The binder covers a surface of strands, flanking loops and a helical edge on isopentenyl-diphosphate Delta-isomerase from Streptomyces sp. IMTB 2501. It is an 86-residue minibinder that makes contact mainly through its third, fourth and fifth helices. All structures and binding outcomes here are computed, not measured.

Target sequence: MPTRSALTDVQRQQARERNLVDLVDTNGSSIGETTVEEAHTRPGRLHRAFSAFLINSAGDILLQRRAHTKIRYPGIWGPSCCGHAVPGEDLLVTARRRIHEELGVHPEALRQAGPCTYWIPDPASGQVDTEYNHVLVGCIDADPVPDPSEIGELRWITAGDLDHLTAAPGETDGAWIGSTWAVARTHPRIKEWM

Starting binder: SEEEEKRMLKDAKKAAKKFKKLEKKGKPTKKEVEEILKELAKNARIKNVLEHLEDASAEEIIFFLQQVEQNPEKFVRQVSAYNRAQ

Backbone model:
């Protein structure tokens, strides 16, 4: 039996499953709360989330590959950082905290680029991710220091290669990259940085 | 296969068109959207994904069909990827 000092990344993930998420209608208006676990139980409950694309001074975009120990979408590539909104908390505050937790960085000029919605089943968990997703864009100067319990791999990608990836995603490319990048790439701030 | 994906796309577009007609008349009823799912489920490859909608409410089915309507090609790619991962 594991000791308290031997708490695993799996046990920490299980604890987060009881955290609350903000349930929303299709217009993004808050209508209630439920646990992370309940929101991802099929058929999936529409909840508020974010996806951040972090850009360096060279104009390259950071992608992360989820650790193989993640409950949902293990080993799958996605945006720089994704997370759930915390009911009652400013979304950018939540996003900055999660970005720091996963990547060890503090993004500059983190802004909302707009929302998208999606319904994506996960064959690994048998669950469904149903999101009103706020796409965020921001800049980082520092090299990320990924948390290995959350992230298995990082990759810097040019905007052109990301366009190609979203047009022809591979088996380990998350289905939500295309929808979220489409929002991010048209934001005036992205053009300014690229 | 390319033929399977073309068949899925045809079926997804048909479902999207039928759903769009219902939306123009007002909020679709549960029976109406379940009929669209039943037709869509005749495609065996799509049926695998639709199991995740078992016992779904009308609102949940409507949201799903809105995703199909917005981008049937994306939906087909998701179904193909889902089936390969099984």
């Amino acid at each position: 039996m594991p000791t308290r000092s031997a708490l695993t990344d799996v046990q920490r993930q299980q604890a987060r499953e009881r955290n609350l998420v903000d349930l929303v209608d299709t217009n993004g208006s808050s209508i209630g709360e439920t646990t992370v676990e309940e929101a991802h139980t099929r058929p999936g409950r529409l909840h508020r989330a974010f996806s951040a694309f972090l850009i360096n001074s060279a104009g390259d975009i950071l992608l992360q590959r989820r650790a193989h120990t993640k409950i949902r979408y293990p080993g799958i590539w996605g945006p720089s950082c994704c997370g759930h909104a915390v009911p009652g908390e400013d979304l950018l505050v939540t996003a900055r905290r999660r970005i720091h937790e996963e990547l060890g960085v503090h993004p500059e000029a983190l802004r909302q680029a707009g929302p998208c919605t999606y319904w994506i089943p996960d064959p690994a968990s048998g669950q469904v991710d149903t999101e009103y997703n706020h796409v965020l864009v921001g800049c980082i100067d520092a090299d990320p220091v990924p948390d290995p319990s959350e992230i298995g791999e990082l990759r810097w990608i040019t905007a052109g290669d990301l366009d190609h990836l979203t047009a022809a995603p591979g088996e380990t490319d998350g289905a939500w990259i295309g929808s979220t990048w489409a929002v991010a790439r048209t934001h005036p701030r992205i053009k300014e940085w690229m | 296969s390319e033929e399977e994906e073309k068949r899925m796309l045809k079926d997804a577009k048909k479902a999207a068109k039928k759903f769009k007609k219902l939306e123009k008349k007002g909020k679709p009823t549960k029976k109406e959207v379940e009929e669209i799912l039943k037709e869509l489920a005749k495609n065996a490859r799509i049926k695998n994904v639709l199991e995740h909608l078992e016992d779904a409410s009308a609102e949940e089915i409507i949201f799903f069909l809105q995703q199909v309507e917005q981008n049937p090609e994306k939906f087909v790619r998701q179904v193909s990827a889902y089936n390969r991962a099984q």

Each candidate is compared with the baseline, the best design so far. Mutations always refer to the binder.

## Candidate 1

Do F63T and Q86W together damage the interface?

Result: Yes, predicted binding suffers greatly, and the binder cannot be placed reliably. Its Phe63 normally nestles among the target's Thr26, Leu46, Thr117, Tyr118, Trp119 and Thr130, while Gln86 only grazes Pro123. Threonine may leave that pocket underfilled, but the two effects cannot be separated.

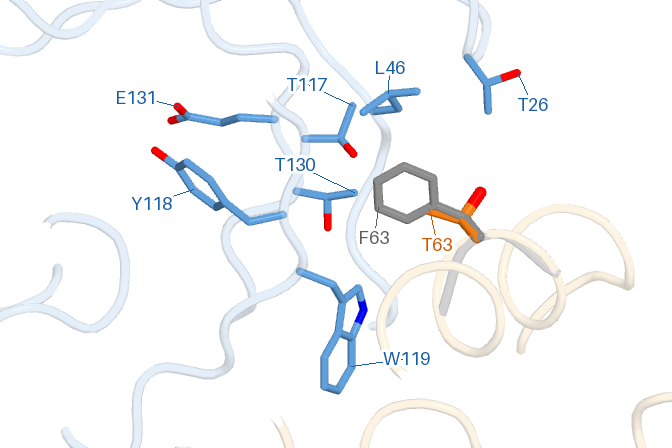
F63T, overlaid on the earlier pose, near Leu46, Tyr118 and Trp119, with the old side chain gray, the new one orange and target residues blue. Here and below, any dashes link polar atoms that lie close in one sampled model; the text follows the consensus of the predictions, so the two can differ.

## Candidate 2

Does Q67T reduce affinity?

Result: Yes, predicted affinity falls sharply. Gln67, on helix 4, hydrogen-bonds to the target's Thr117, whereas threonine only rests against Tyr118, probably too short to make that bond. The binder's Lys74 also loses its bond to Ser179.

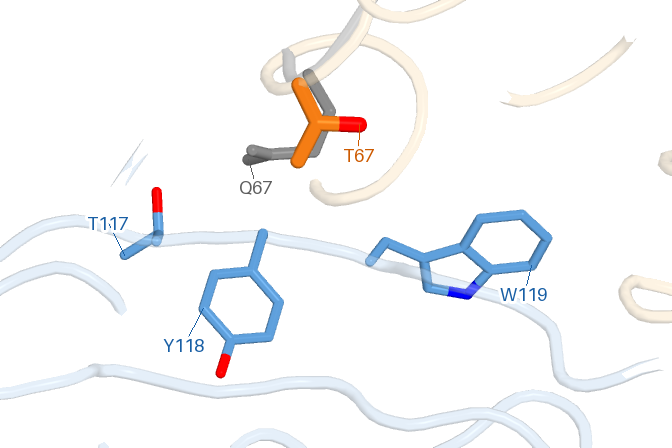
Q67T beside the target's Thr117, Tyr118 and Trp119.

## Candidate 3

Is Q67N worth pursuing?

Result: No, it is predicted to bind far worse, with no dependable placement. Asparagine keeps the amide but is one carbon shorter, again suggesting that reaching the target's Thr117 matters.

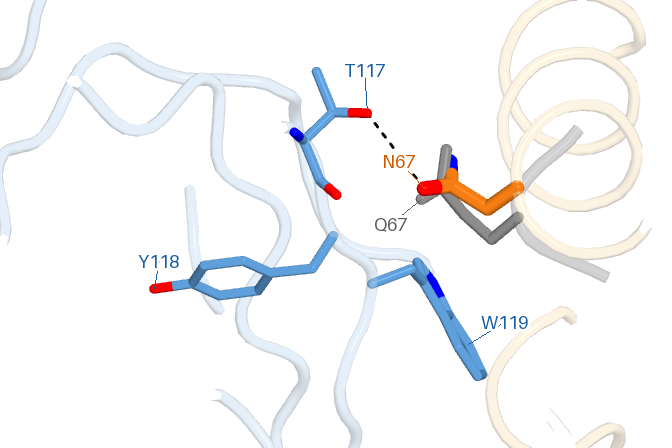
Q67N near the target's Thr117, Tyr118 and Trp119.

## Candidate 4

Does Y82I loosen the binder's hold?

Result: Yes, the modelled hold is much weaker and the pose uncertain. Tyr82, on helix 5, lies against the target's Pro121 and Pro123. Aromatic rings stack well on proline, and branched isoleucine probably cannot replace that flat face.

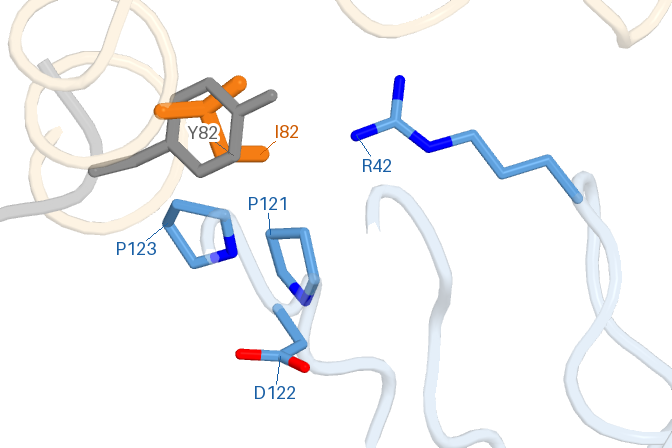
Y82I near the target's Pro121 and Pro123.

## Candidate 5

Does E60R make the binder bind better?

Result: No, it is expected to bind far worse, and no reliable complex emerges. Glu60, on helix 4, touches the target's Pro43. A long, positive side chain may be unwelcome beside a loop carrying Arg42 and Arg45.

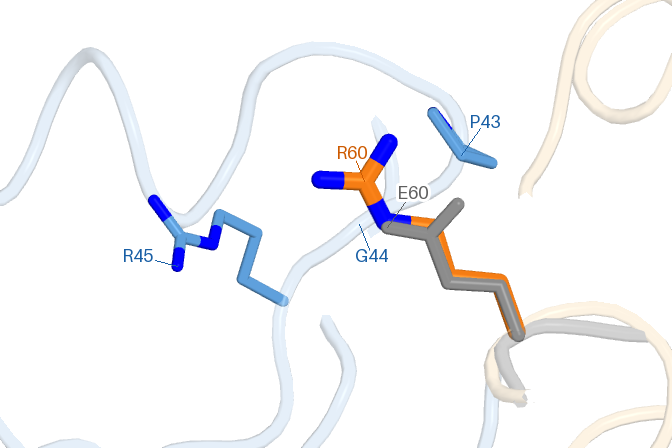
E60R, overlaid on the earlier pose, by the target's Pro43, Gly44 and Arg45.

## Candidate 6

Does E60Q damage the interface?

Result: No, it likely benefits binding. Glutamine keeps the contact with the target's Pro43 and adds a hydrogen bond to the Gly44 backbone. Unlike glutamate, its amide can donate such a bond, which may explain the gain. E60Q joins the baseline.

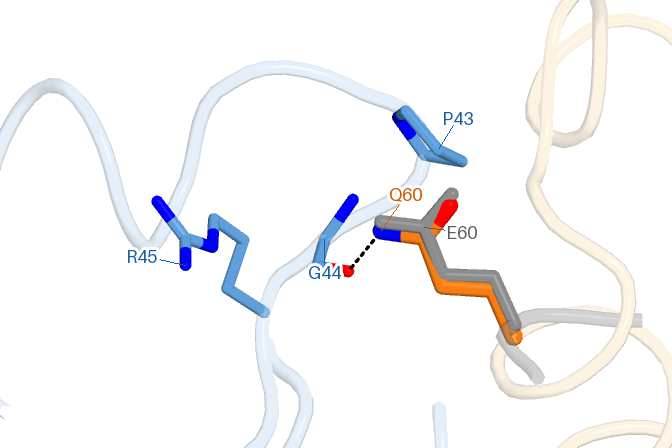
E60Q beside the target's Pro43, Gly44 and Arg45.

## Candidate 7

Does F63W reduce affinity?

Result: Yes, computed affinity drops steeply. The new ring still meets the target's Thr26, Leu46, Trp119 and Thr130 but leaves Thr117 and Tyr118. The binder's Gln60 also slips off Pro43, and new contacts on helix 5 do not compensate. Tryptophan may be too bulky to seat properly.

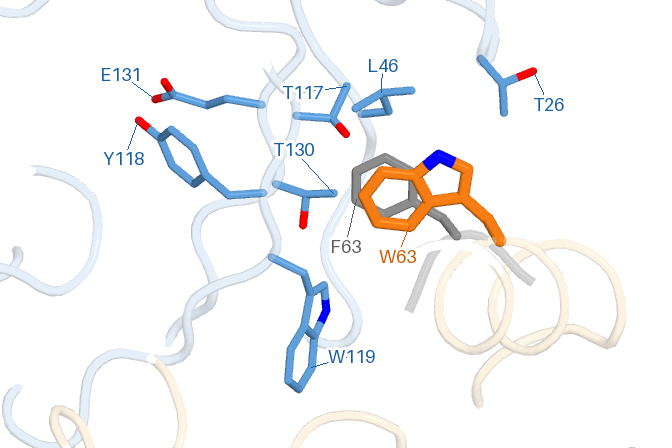
F63W among the target's Thr26, Leu46, Tyr118, Trp119 and Thr130.

## Candidate 8

Is the pairing of E51L and F64I worth pursuing?

Result: No, predicted binding is far worse. Position 51 only brushes the target's Arg42 either way. Ile64 still touches Trp119, as Phe64 does, but the binder's Gln67 and Gln78 lose packing against Thr117 and Ile120. Removing the ring may shift the fit, though neither mutation is tested alone.

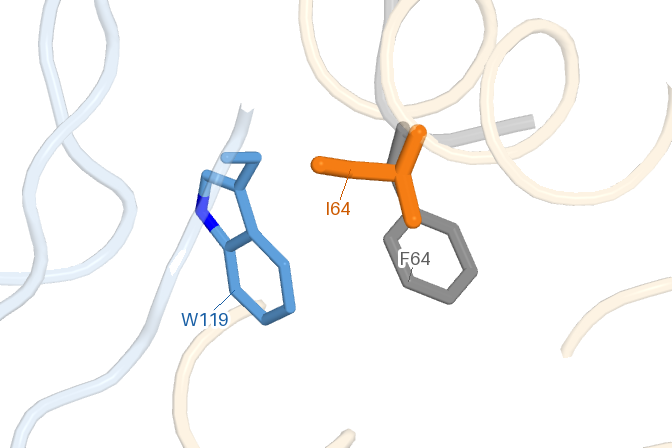
F64I beside the target's Trp119.

## Candidate 9

Do F63H and Q78S loosen the hold?

Result: Yes, the predicted hold is greatly reduced, with no trustworthy pose. Histidine brings polarity to Phe63's largely nonpolar pocket. Serine shortens Gln78, which extends from helix 5 to bond with the target's Trp119 backbone and touch Ile120 and Ala175. Either could be responsible.

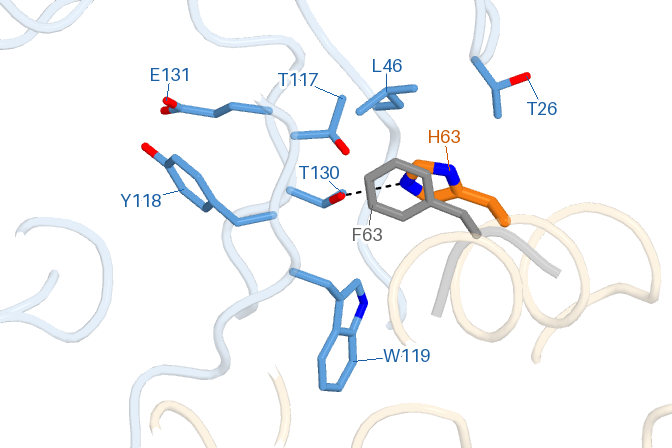
F63H near the target's Leu46, Tyr118, Trp119 and Thr130.

## Candidate 10

Does R77K improve binding?

Result: No, predicted binding stays about the same. This helix 5 position trades contact with the target's Pro169 for a hydrogen bond to the Ala167 backbone, apparently an even exchange. The baseline keeps arginine.

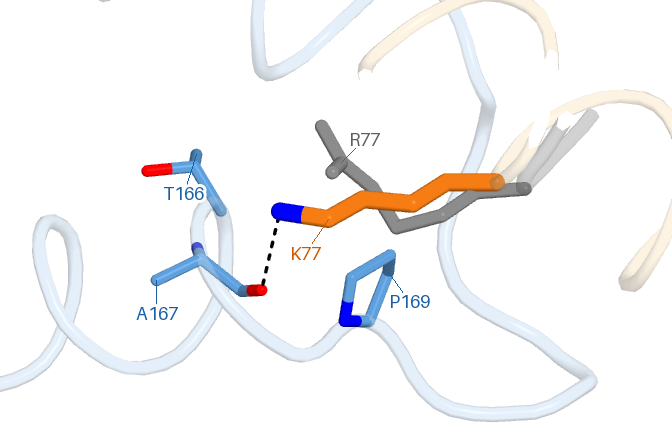
R77K near the target's Thr166, Ala167 and Pro169.

## Candidate 11

Does Q78K damage the interface?

Result: Yes, binding likely suffers badly, and the binder's position becomes uncertain. Lysine brings a charge to the site by the target's Ile120 and Ala175, where shedding its surrounding water may be costly.

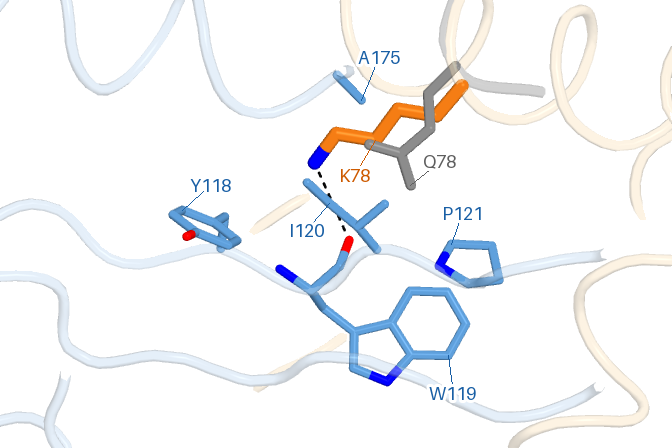
Q78K near the target's Trp119, Ile120 and Ala175.

## Candidate 12

Does R84Y reduce affinity?

Result: No, predicted affinity is about steady. Arg84, late in helix 5, forms a salt bridge with the target's Glu171, while tyrosine simply leans on that residue. The charge pair seems dispensable, but the baseline stays as it is.

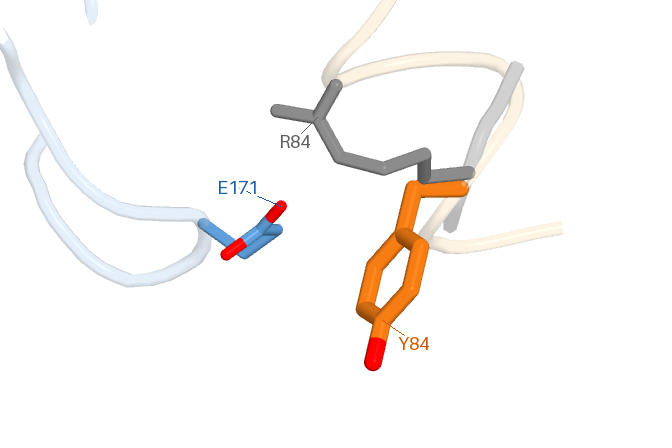
R84Y beside the target's Glu171.

## Candidate 13

Is the combination of Q60N and F63W worth pursuing?

Result: No, it is expected to bind far worse and cannot be positioned with confidence. Asparagine may fall short of the target's Gly44, but F63W alone already brings a large predicted loss, so Q60N's share is unknown.

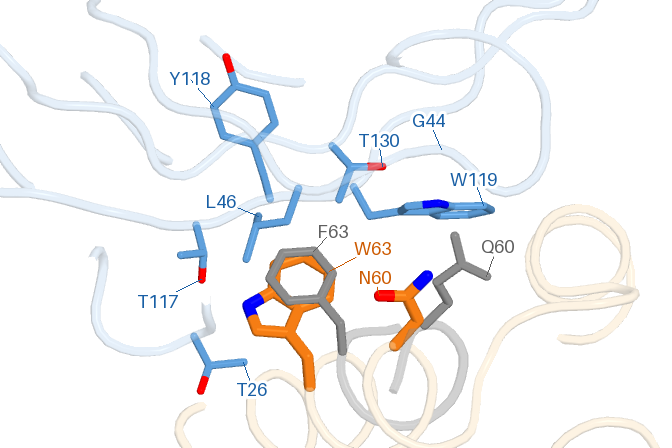
Q60N and F63W near the target's Gly44, Leu46 and Trp119.

## Candidate 14

Does F64Y loosen the hold?

Result: Yes, the computed hold weakens greatly. The helix 4 ring still touches the target's Trp119, but the binder loses packing at Thr117 and Ile120 and its salt bridge to Glu171. Similar packing losses accompany Ile64, hinting that this site is sensitive to shape, though the contacts do not show why a hydroxyl costs so much.

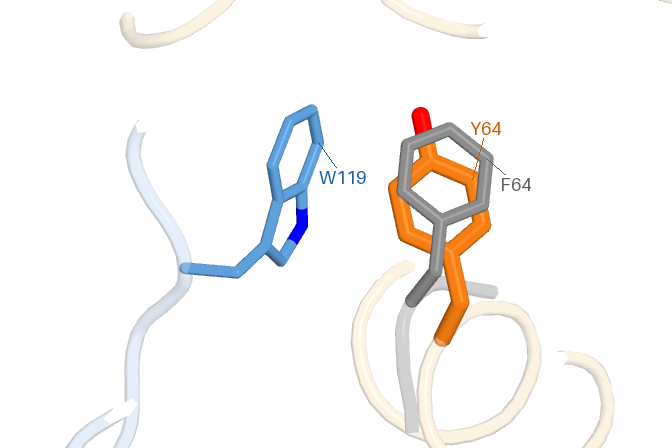
F64Y against the target's Trp119.

## Candidate 15

Does H52Y improve binding?

Result: Yes, predicted binding goes up. His52, on helix 3, touches the target's Arg42, Trp119, Pro121 and Val128. Tyrosine keeps these, reaches Gly126 and Gln127, and hydrogen-bonds to the Asp122 backbone. The longer, hydroxyl-tipped ring probably fills this site better. H52Y is carried forward alongside E60Q.

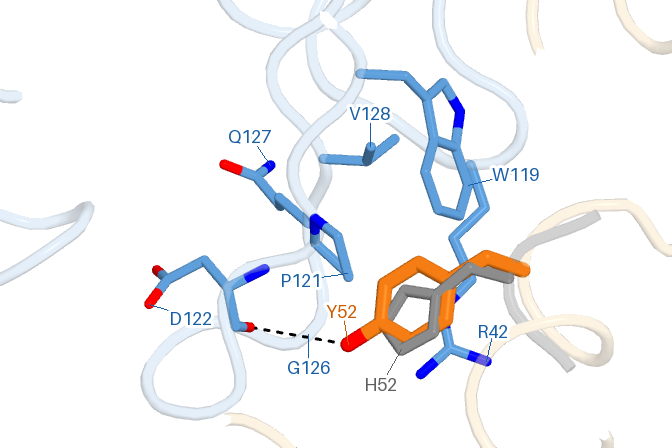
H52Y among the target's Arg42, Trp119, Pro121, Asp122 and Gln127.

## Candidate 16

Does Q70K damage the interface?

Result: No, binding likely holds at about the same level. Gln70, on helix 4, hardly meets the target's Thr117, whereas lysine bonds to both its backbone and side chain. These bonds may merely replace bonds to water, and the mutation is not kept.

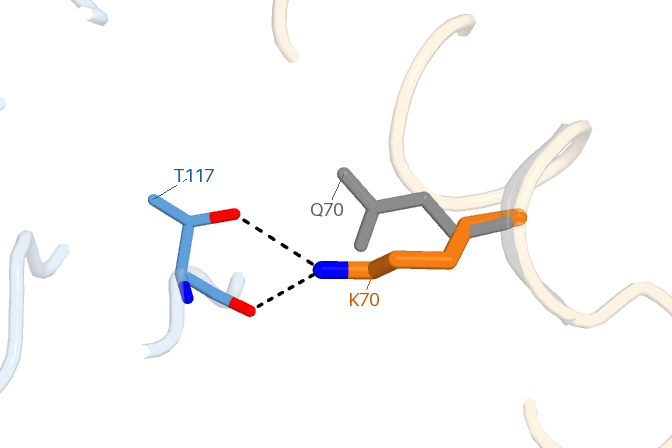
Q70K beside the target's Thr117.

## Candidate 17

Do R77L and Q78M together reduce affinity?

Result: No, predicted affinity increases. Leu77 settles against the target's Pro169, which Arg77 only skims in the current baseline. Met78 gives up glutamine's backbone bond but lies against Trp119, Ile120, Pro121 and Ala175. Nonpolar side chains plausibly suit this patch, although neither mutation can be credited separately. Both are kept.

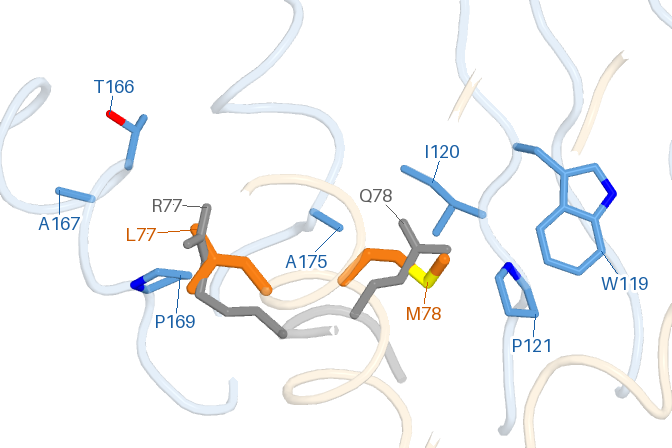
R77L and Q78M near the target's Trp119, Ile120, Pro121, Pro169 and Ala175.

## What this target favors

The best design carries H52Y, E60Q, R77L and Q78M. It is predicted to bind far better than the start, with a confidently modelled interface.

Final binder: SEEEEKRMLKDAKKAAKKFKKLEKKGKPTKKEVEEILKELAKNARIKNVLEYLEDASAEQIIFFLQQVEQNPEKFVLMVSAYNRAQ

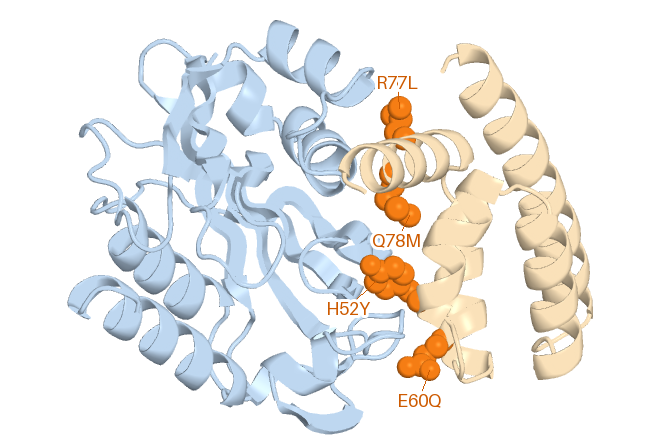
The final complex, with the target pale blue, the binder pale orange and the changed side chains as orange spheres.

The predictions favor close packing around the target's Trp119 and nearby prolines. On the binder, that means phenylalanine at 63 and 64, an aromatic ring at 82, and tyrosine at 52 reaching the Asp122 backbone. Leu77 and Met78 are favored as a pair against the nonpolar patch beside them. Glutamine suits positions 60 and 67, bonding to the target's Gly44 and Thr117, while 70 and 84 tolerate the changes tried.

The predictions argue against enlarging Phe63 or Phe64, replacing Tyr82 with isoleucine, shortening Gln67, or placing a positive charge at 60 or 78. An added hydrogen bond does not by itself ensure better predicted binding.